The target is a ferrous iron transporter FeoA-like domain-containing protein from Eubacteriales.

Target sequence: MNLLNGVIGNEYIVLNINVDENIGRRLQALGLTNGTRVKILNNKKSGSIIFKVRGTRLAIGKKIAEGILVSEEE

Starting nanobody, numbered sequentially along the chain: QVQLVESGGSLVQPGGSLRLSCAASGRTSSIAVMGWFRQAPGKEREFVAAIIWSDGSTNYADSAKGRFTLSRDNTKNTVYLQMNSLKPDDTAVYYCAAIISSFEIYALEEADYWGQGTQVTVSS

A model of the two together, with the target as the first chain:
Amino acid sequence: MNLLNGVIGNEYIVLNINVDENIGRRLQALGLTNGTRVKILNNKKSGSIIFKVRGTRLAIGKKIAEGILVSEEE
Amino acid sequence: QVQLVESGGSLVQPGGSLRLSCAASGRTSSIAVMGWFRQAPGKEREFVAAIIWSDGSTNYADSAKGRFTLSRDNTKNTVYLQMNSLKPDDTAVYYCAAIISSFEIYALEEADYWGQGTQVTVSS
């Protein structure tokens, strides 16, 4: 599944990040890498997904979230 | 190139309410996120709430959930923080903050521009 379909309050593990190279580098610099645990904070009808990773709140757009593959468990 | 001006800070009794305002000026078309932080004496500045400008999505710190509401007025480039059920622990300088557009990726605890702050004091 991808991060765009994440449920508010649930935690996921990042499996793979399939996004533009520049976007991928920015995400990695902010602590989002394969194997990282994320918690969904907001994912309503808006285009932005808000989640917590390594204690930091990140907001990303829909296309970026579609490229982030996750699993429900380690 | 962006200026943020807070207002509305005041002395209020426990259980009371306040509405803070933050008006943005300058190159406001580049603002992607606006939000509020606070700093109590002797403590680190902490995230309170943020709103994503393009879609109205919000997120609140646990200490603010259920008591504070962040809203916006797009026509005035202004955000409001409605604070209800105030407690002495809410006493702090409240700072408005803005994040400039960058790849649709925003770290909500890191801001590009800050206001000078408005004092909120909750005391009997």
């Amino acid at each position: 599944m991808n991060l765009l379909n994440g449920v508010i309050g649930n935690e996921y593990i990042v499996l793979n990040i399939n996004v533009d190279e520049n976007i991928g580098r920015r995400l990695q610099a902010l602590g989002l890498t394969n194997g990282t645990r994320v918690k969904i904070l907001n994912n309503k009808k808006s285009g932005s997904i808000i989640f917590k990773v390594r204690g930091t709140r990140l907001a990303i757009g829909k296309k970026i979230a579609e490229g982030i593959l996750v699993s429900e468990e380690e | 190139q962006v200026q943020l001006v807070e207002s509305g800070g005041s002395l209020v009794q426990p259980g009371g309410s306040l509405r803070l305002s933050c008006a943005a000026s300058g190159r406001t078309s580049s603002i992607a996120v606006m939000g509020w932080f606070r700093q109590a004496p002797g403590k680190e500045r902490e995230f309170v709430a943020a709103i994503i400008w393009s879609d109205g999505s919000t997120n609140y710190a646990d200490s603010a959930k259920g008591r504070f509401t962040l809203s916006r007025d797009n026509t005035k480039n202004t955000v409001y923080l409605q604070m209800n059920s105030l407690k002495p622990d809410d006493t702090a300088v409240y700072y408005c903050a803005a994040i400039i557009s960058s790849f649709e990726i925003y770290a909500l605890e890191e801001a590009d521009y800050w206001g000078q702050g408005t004092q909120v004091t909750v005391s009997s």

Every structure described here, and every gain, loss or lack of change in binding, comes from computation rather than measurement.

The first variant carries D55N in the nanobody's CDR2, where the aspartate hydrogen-bonds to the side chain and backbone of target S48. Predicted binding is about the same, so the starting design remains the parent sequence. N55 keeps a hydrogen bond to S48 and rests against target G47, while nanobody S57 takes over the bond to the S48 backbone. A similarly sized polar group seems to serve without the charge.

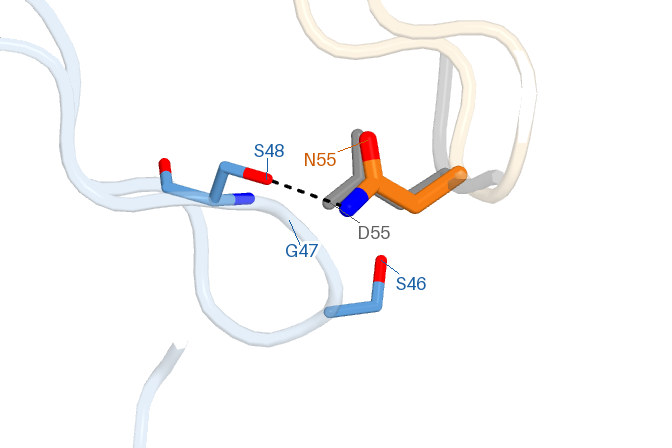
D55N beside target S46, G47 and S48, with the old side chain in gray, the new one in orange and target residues in blue. The close-ups each come from a single predicted structure, whose polar contacts are dashed; the description keeps to bonds found in a majority of the models.

I105R changes a CDR3 isoleucine that nestles among target I23, R26, L27 and I64, all in helices, and I60 on a strand. This variant is predicted to bind far worse. No reliable bound arrangement emerges, so its contacts are unknown. A long, charged side chain probably suits this largely hydrophobic pocket poorly, especially with target R26 nearby.

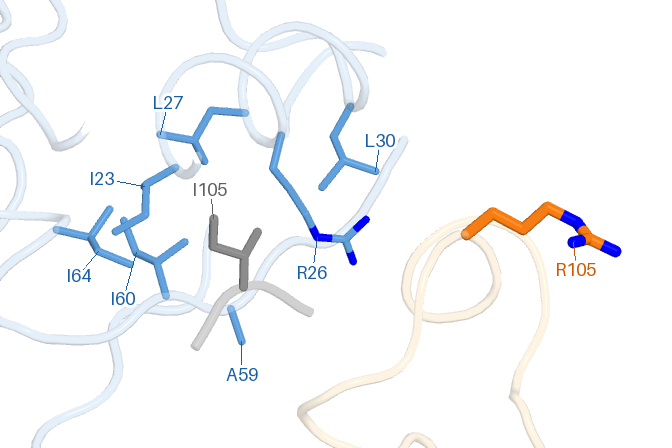
I105R overlaid on the parent's pose, with target I23, R26, L27, L30, I60 and I64.

I105H offers the same pocket an imidazole ring in place of the isoleucine. The predicted effect is strongly negative, and the nanobody cannot be placed with confidence. Histidine is mostly uncharged, but its flat, polar ring is likely a poor substitute for a branched hydrocarbon.

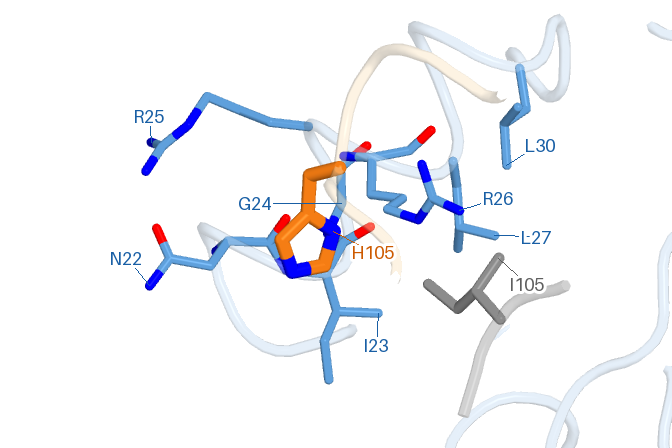
I105H overlaid on the parent's pose, near target I23, R26, L27 and L30.

I105T keeps the branching of the isoleucine that fills this pocket, but shortens the side chain and adds a hydroxyl. The modelled interaction gets much weaker, again with no dependable pose. Branching alone appears insufficient: the site seems to need nonpolar bulk.

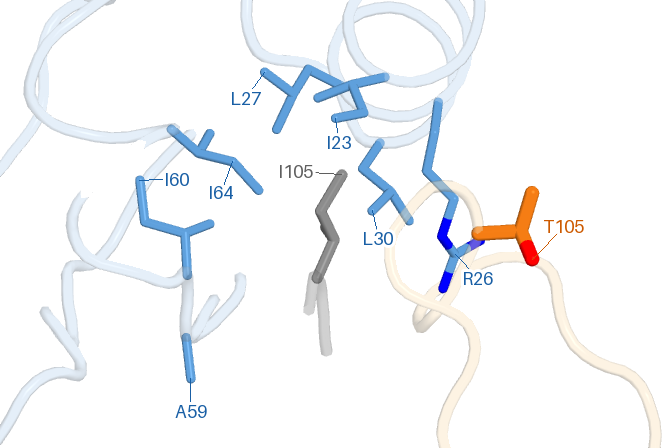
I105T overlaid on the parent's pose, among target I23, R26, L27, L30, I60 and I64.

E109K reverses a charge in CDR3. The glutamate lies against target T56 and R57, forming a salt bridge with the R57 side chain and a hydrogen bond to its backbone. The change is computed to be highly unfavorable. K109 retains only the contact with T56, and nanobody I52 loses touch with target I50. Lysine cannot replace the carboxylate's interactions, and it probably repels the arginine as well.

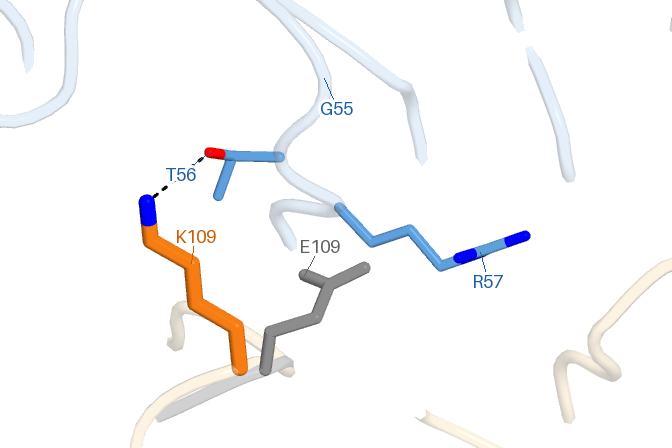
E109K next to target G55, T56 and R57.

Back in CDR2, D55L puts a hydrocarbon where the aspartate hydrogen-bonds to target S48. It is predicted to diminish binding sharply. L55 touches target G47 and S48 but makes no hydrogen bonds to them. The contact between nanobody I52 and target I50 also disappears, but D55N lost that too at no apparent cost, so the missing polar group is the likelier cause.

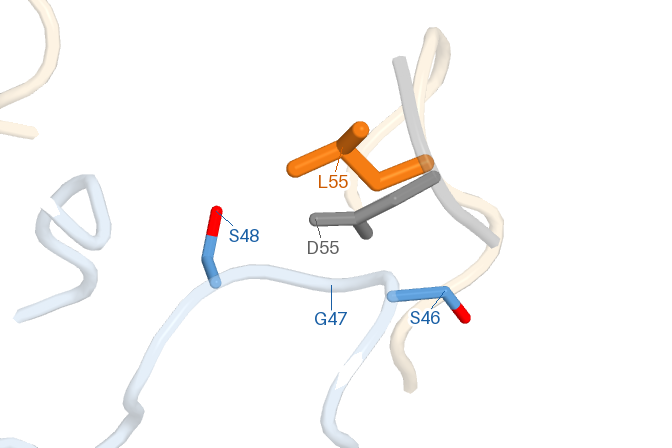
D55L beside target S46, G47 and S48.

I52S shrinks the CDR2 residue that sits against target S48 and I50. The variant is predicted to bind much worse, and its placement on the target is uncertain. A small, polar serine would presumably leave the hydrophobic I50 side chain poorly covered.

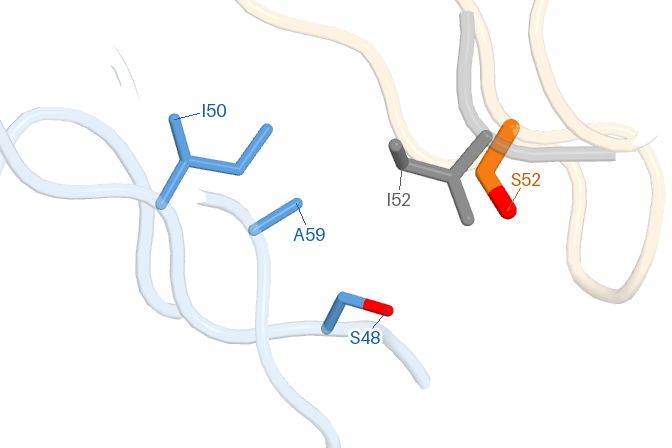
I52S facing target S48, I50 and A59.

N59F alters a CDR2 asparagine that contacts target L41 and I50 and hydrogen-bonds to target R57. The modelled interaction gets weaker. F59 still meets L41 and I50, but the bond to R57 is gone, and nanobody D55 loses its hydrogen bonds to target S48. That more distant loss suggests that the large ring pushes the loop out of position.

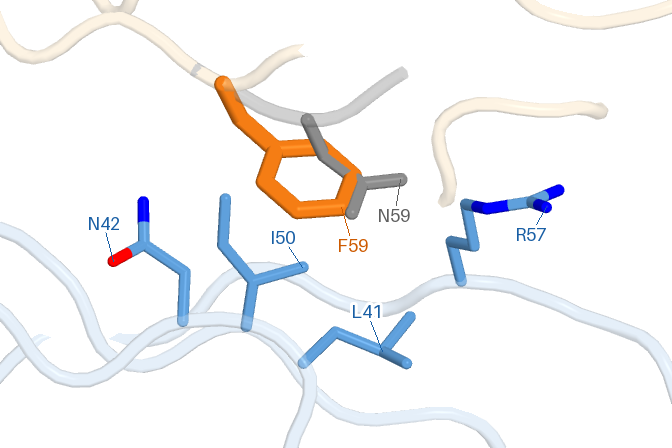
N59F among target L41, N42, I50 and R57.

E109L places an uncharged hydrocarbon where the CDR3 glutamate touches target T56 and forms its salt bridge and hydrogen bond with target R57. The change is predicted to diminish binding greatly, and no convincing bound arrangement is found. Leucine would not repel the arginine as lysine might, so losing the carboxylate seems to be costly in itself.

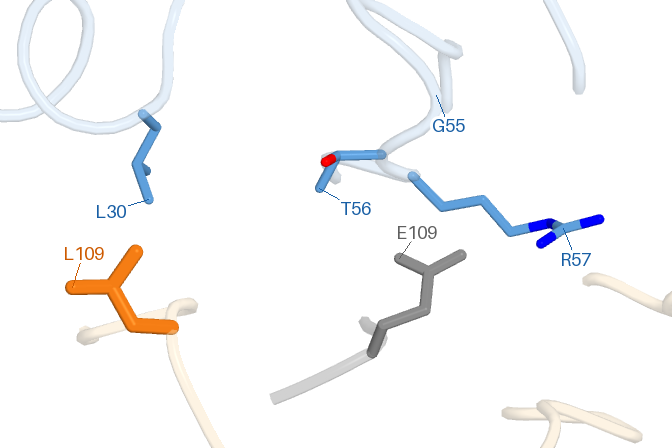
E109L overlaid on the parent's pose, near target L30, G55, T56 and R57.

S57Y enlarges a CDR2 serine that only grazes target N42, S48 and I50. The predicted effect is negative. Y57 reaches target K44, G47 and S48 and hydrogen-bonds to S46, so the contacts do not explain the decline. Touching more of the target is not necessarily an improvement.

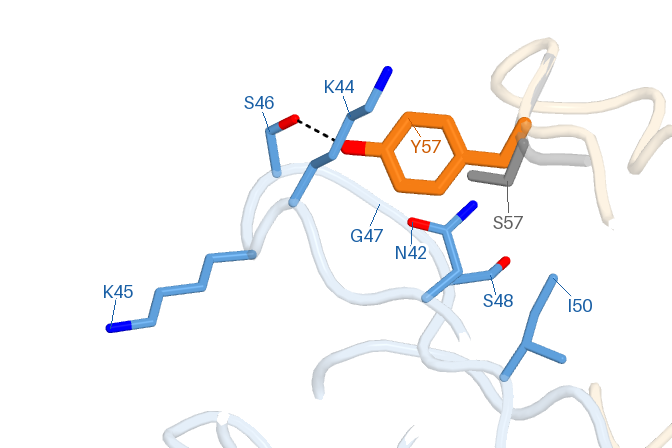
S57Y near target N42, K44, S46, G47, S48 and I50.

A107V adds two methyl groups to a CDR3 alanine that sits just within reach of target L30, T56, R57 and L58. This change is predicted to boost binding, and the variant becomes the parent sequence. V107 presses against L30 and L58, and nanobody L108 gains contact with target I50. Meanwhile nanobody E104 loses its backbone hydrogen bond to target G61, and I105 draws away from target I64. Filling the hydrophobic space between the two leucines apparently outweighs those losses.

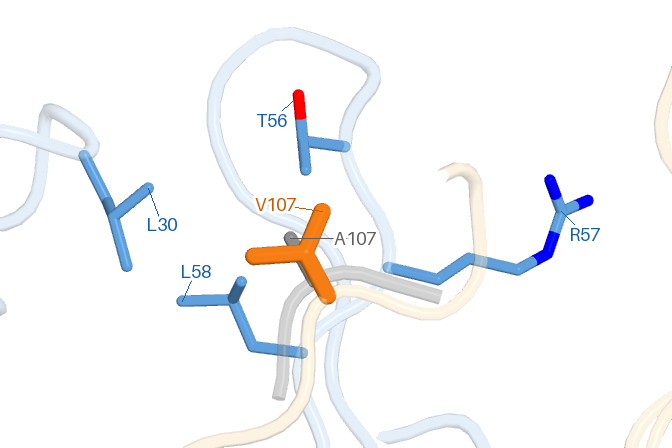
A107V with target L30, T56, R57 and L58.

On this new parent sequence, E109R swaps the glutamate paired with target R57 for an arginine. The variant is predicted to bind far worse. R109 hydrogen-bonds to target T56 but gives up the interactions with R57, and nanobody L108 slips off target I50. As with lysine, losing the carboxylate and bringing like charges together probably does the damage.

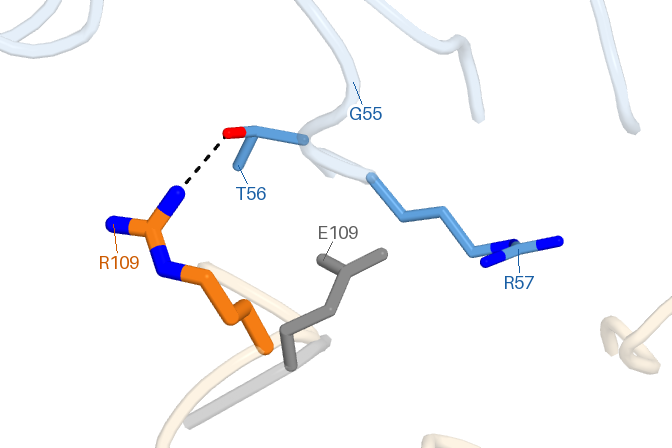
E109R next to target G55, T56 and R57.

E104D shortens a CDR3 glutamate that now only brushes target I23, A59, I60, G61 and I64. The computed effect is essentially neutral, and the change is not kept. D104 stays in light contact with the same residues apart from I23. Neither side chain seems engaged enough for its length to matter.

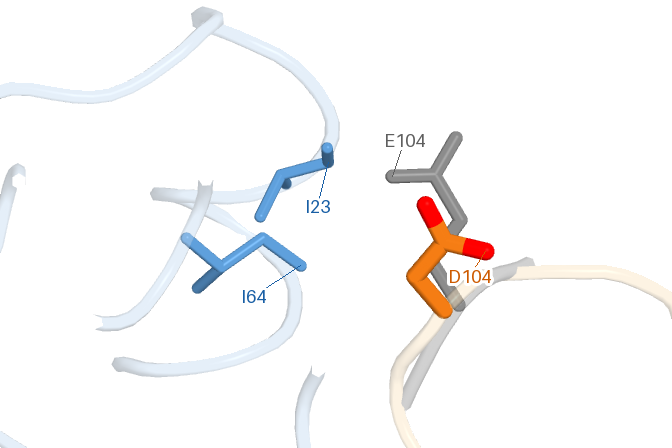
E104D near target I23 and I64.

E109D removes one methylene from the glutamate that leans on target T56 and bonds with R57. The change is computed to be favorable and joins A107V in the parent sequence. D109 no longer rests on T56, but it keeps the contact, salt bridge and backbone hydrogen bond with R57, while nanobody L108 gains contact with target A59. The shorter, less flexible side chain may hold the same charge pair with the loop more snugly seated.

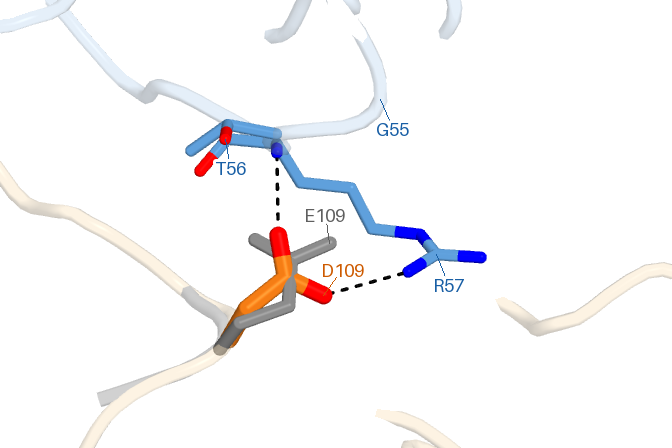
E109D next to target G55, T56 and R57.

I52D introduces a carboxylate in place of the CDR2 isoleucine, which in the current parent sequence lies on target I50. The modelled interaction becomes much weaker, with no trustworthy pose to inspect. Burying a charge against I50 would be costly, and together with the serine result this suggests that the position needs a hydrophobic side chain.

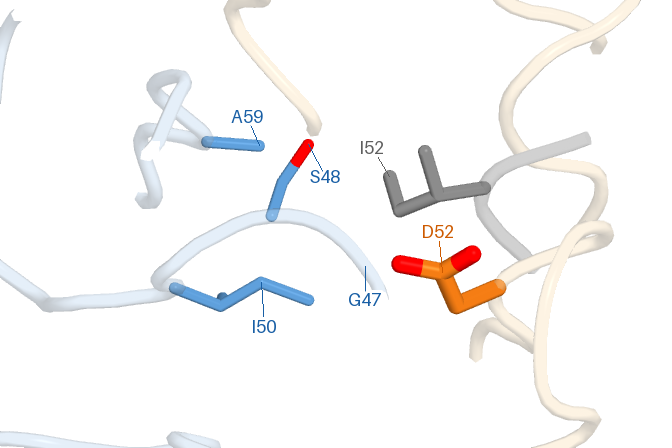
I52D facing target G47, S48, I50 and A59.

N59V replaces the asparagine that touches target L41 and I50 and hydrogen-bonds to target R57. The predicted effect is positive, and this variant becomes the parent sequence. V59 keeps the contacts with L41 and I50 and gives up the hydrogen bond, while nanobody L108 loses contact with I50. Phenylalanine forfeited the same bond, so size probably separates the two: valine matches the hydrophobic patch without crowding it.

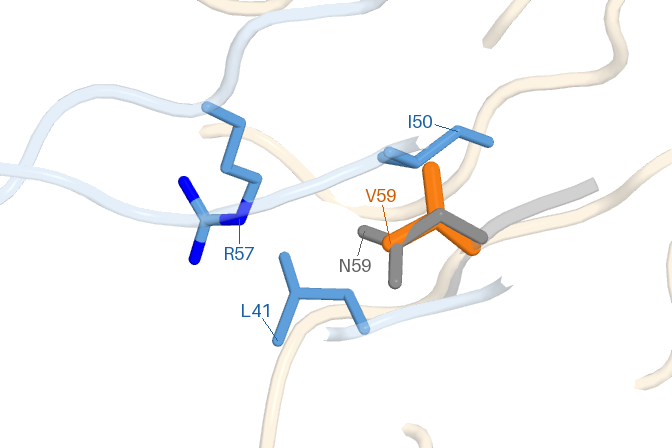
N59V among target L41, I50 and R57.

E104R reverses the charge of the CDR3 glutamate, which at this stage rests against target I64. Predicted binding hardly changes, and the parent sequence stays as it is. R104 only skims target A59, I60, G61 and I64. With aspartate also tolerated, this side chain appears to contribute little.

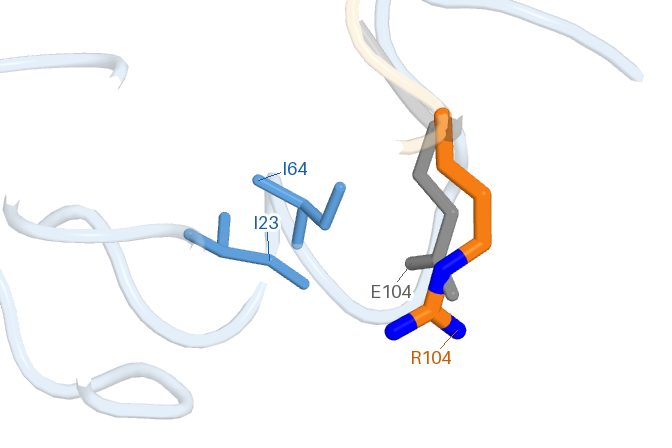
E104R near target I23 and I64.

The best design combines N59V, A107V and E109D. It is predicted to bind far better than the starting nanobody, and its interface is modelled with confidence.

Final sequence: QVQLVESGGSLVQPGGSLRLSCAASGRTSSIAVMGWFRQAPGKEREFVAAIIWSDGSTVYADSAKGRFTLSRDNTKNTVYLQMNSLKPDDTAVYYCAAIISSFEIYVLDEADYWGQGTQVTVSS

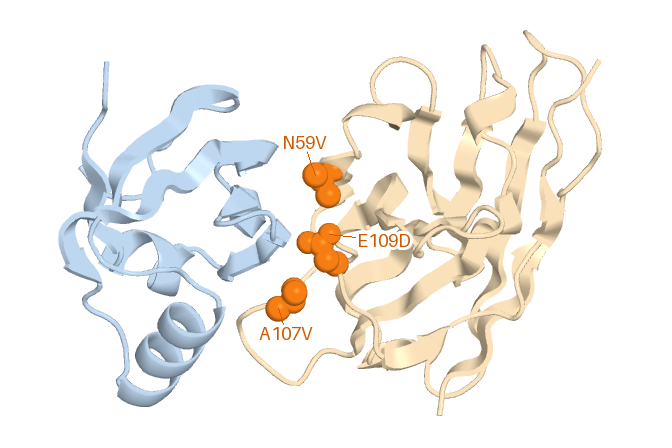
The final complex, with the target in pale blue, the nanobody in pale orange and the side chains that differ from the start as orange spheres.

The predictions favor a binder whose CDR3 runs along the target's strand, with the backbones of nanobody Y106 and L108 hydrogen-bonded to target A59 and R57. From there, nanobody I105 fills the pocket of target I23, R26, L27 and I60, and V107 meets target L30 and L58. Both sites appear to want branched hydrocarbon side chains. Nanobody position 109 needs an acid to pair with target R57, preferably aspartate, while nanobody F47 and L108 lie against the same arginine.

In CDR2, the predictions favor isoleucine at 52 and a compact hydrophobic residue such as valine at 59, covering target I50 and L41. Position 55 needs a small hydrogen-bonding side chain, aspartate or asparagine, for target S48. Position 104 accepts either charge. The changes to avoid are polar or charged residues at 52 and 105, loss of the acid at 109, leucine at 55, and large aromatic rings at 57 and 59.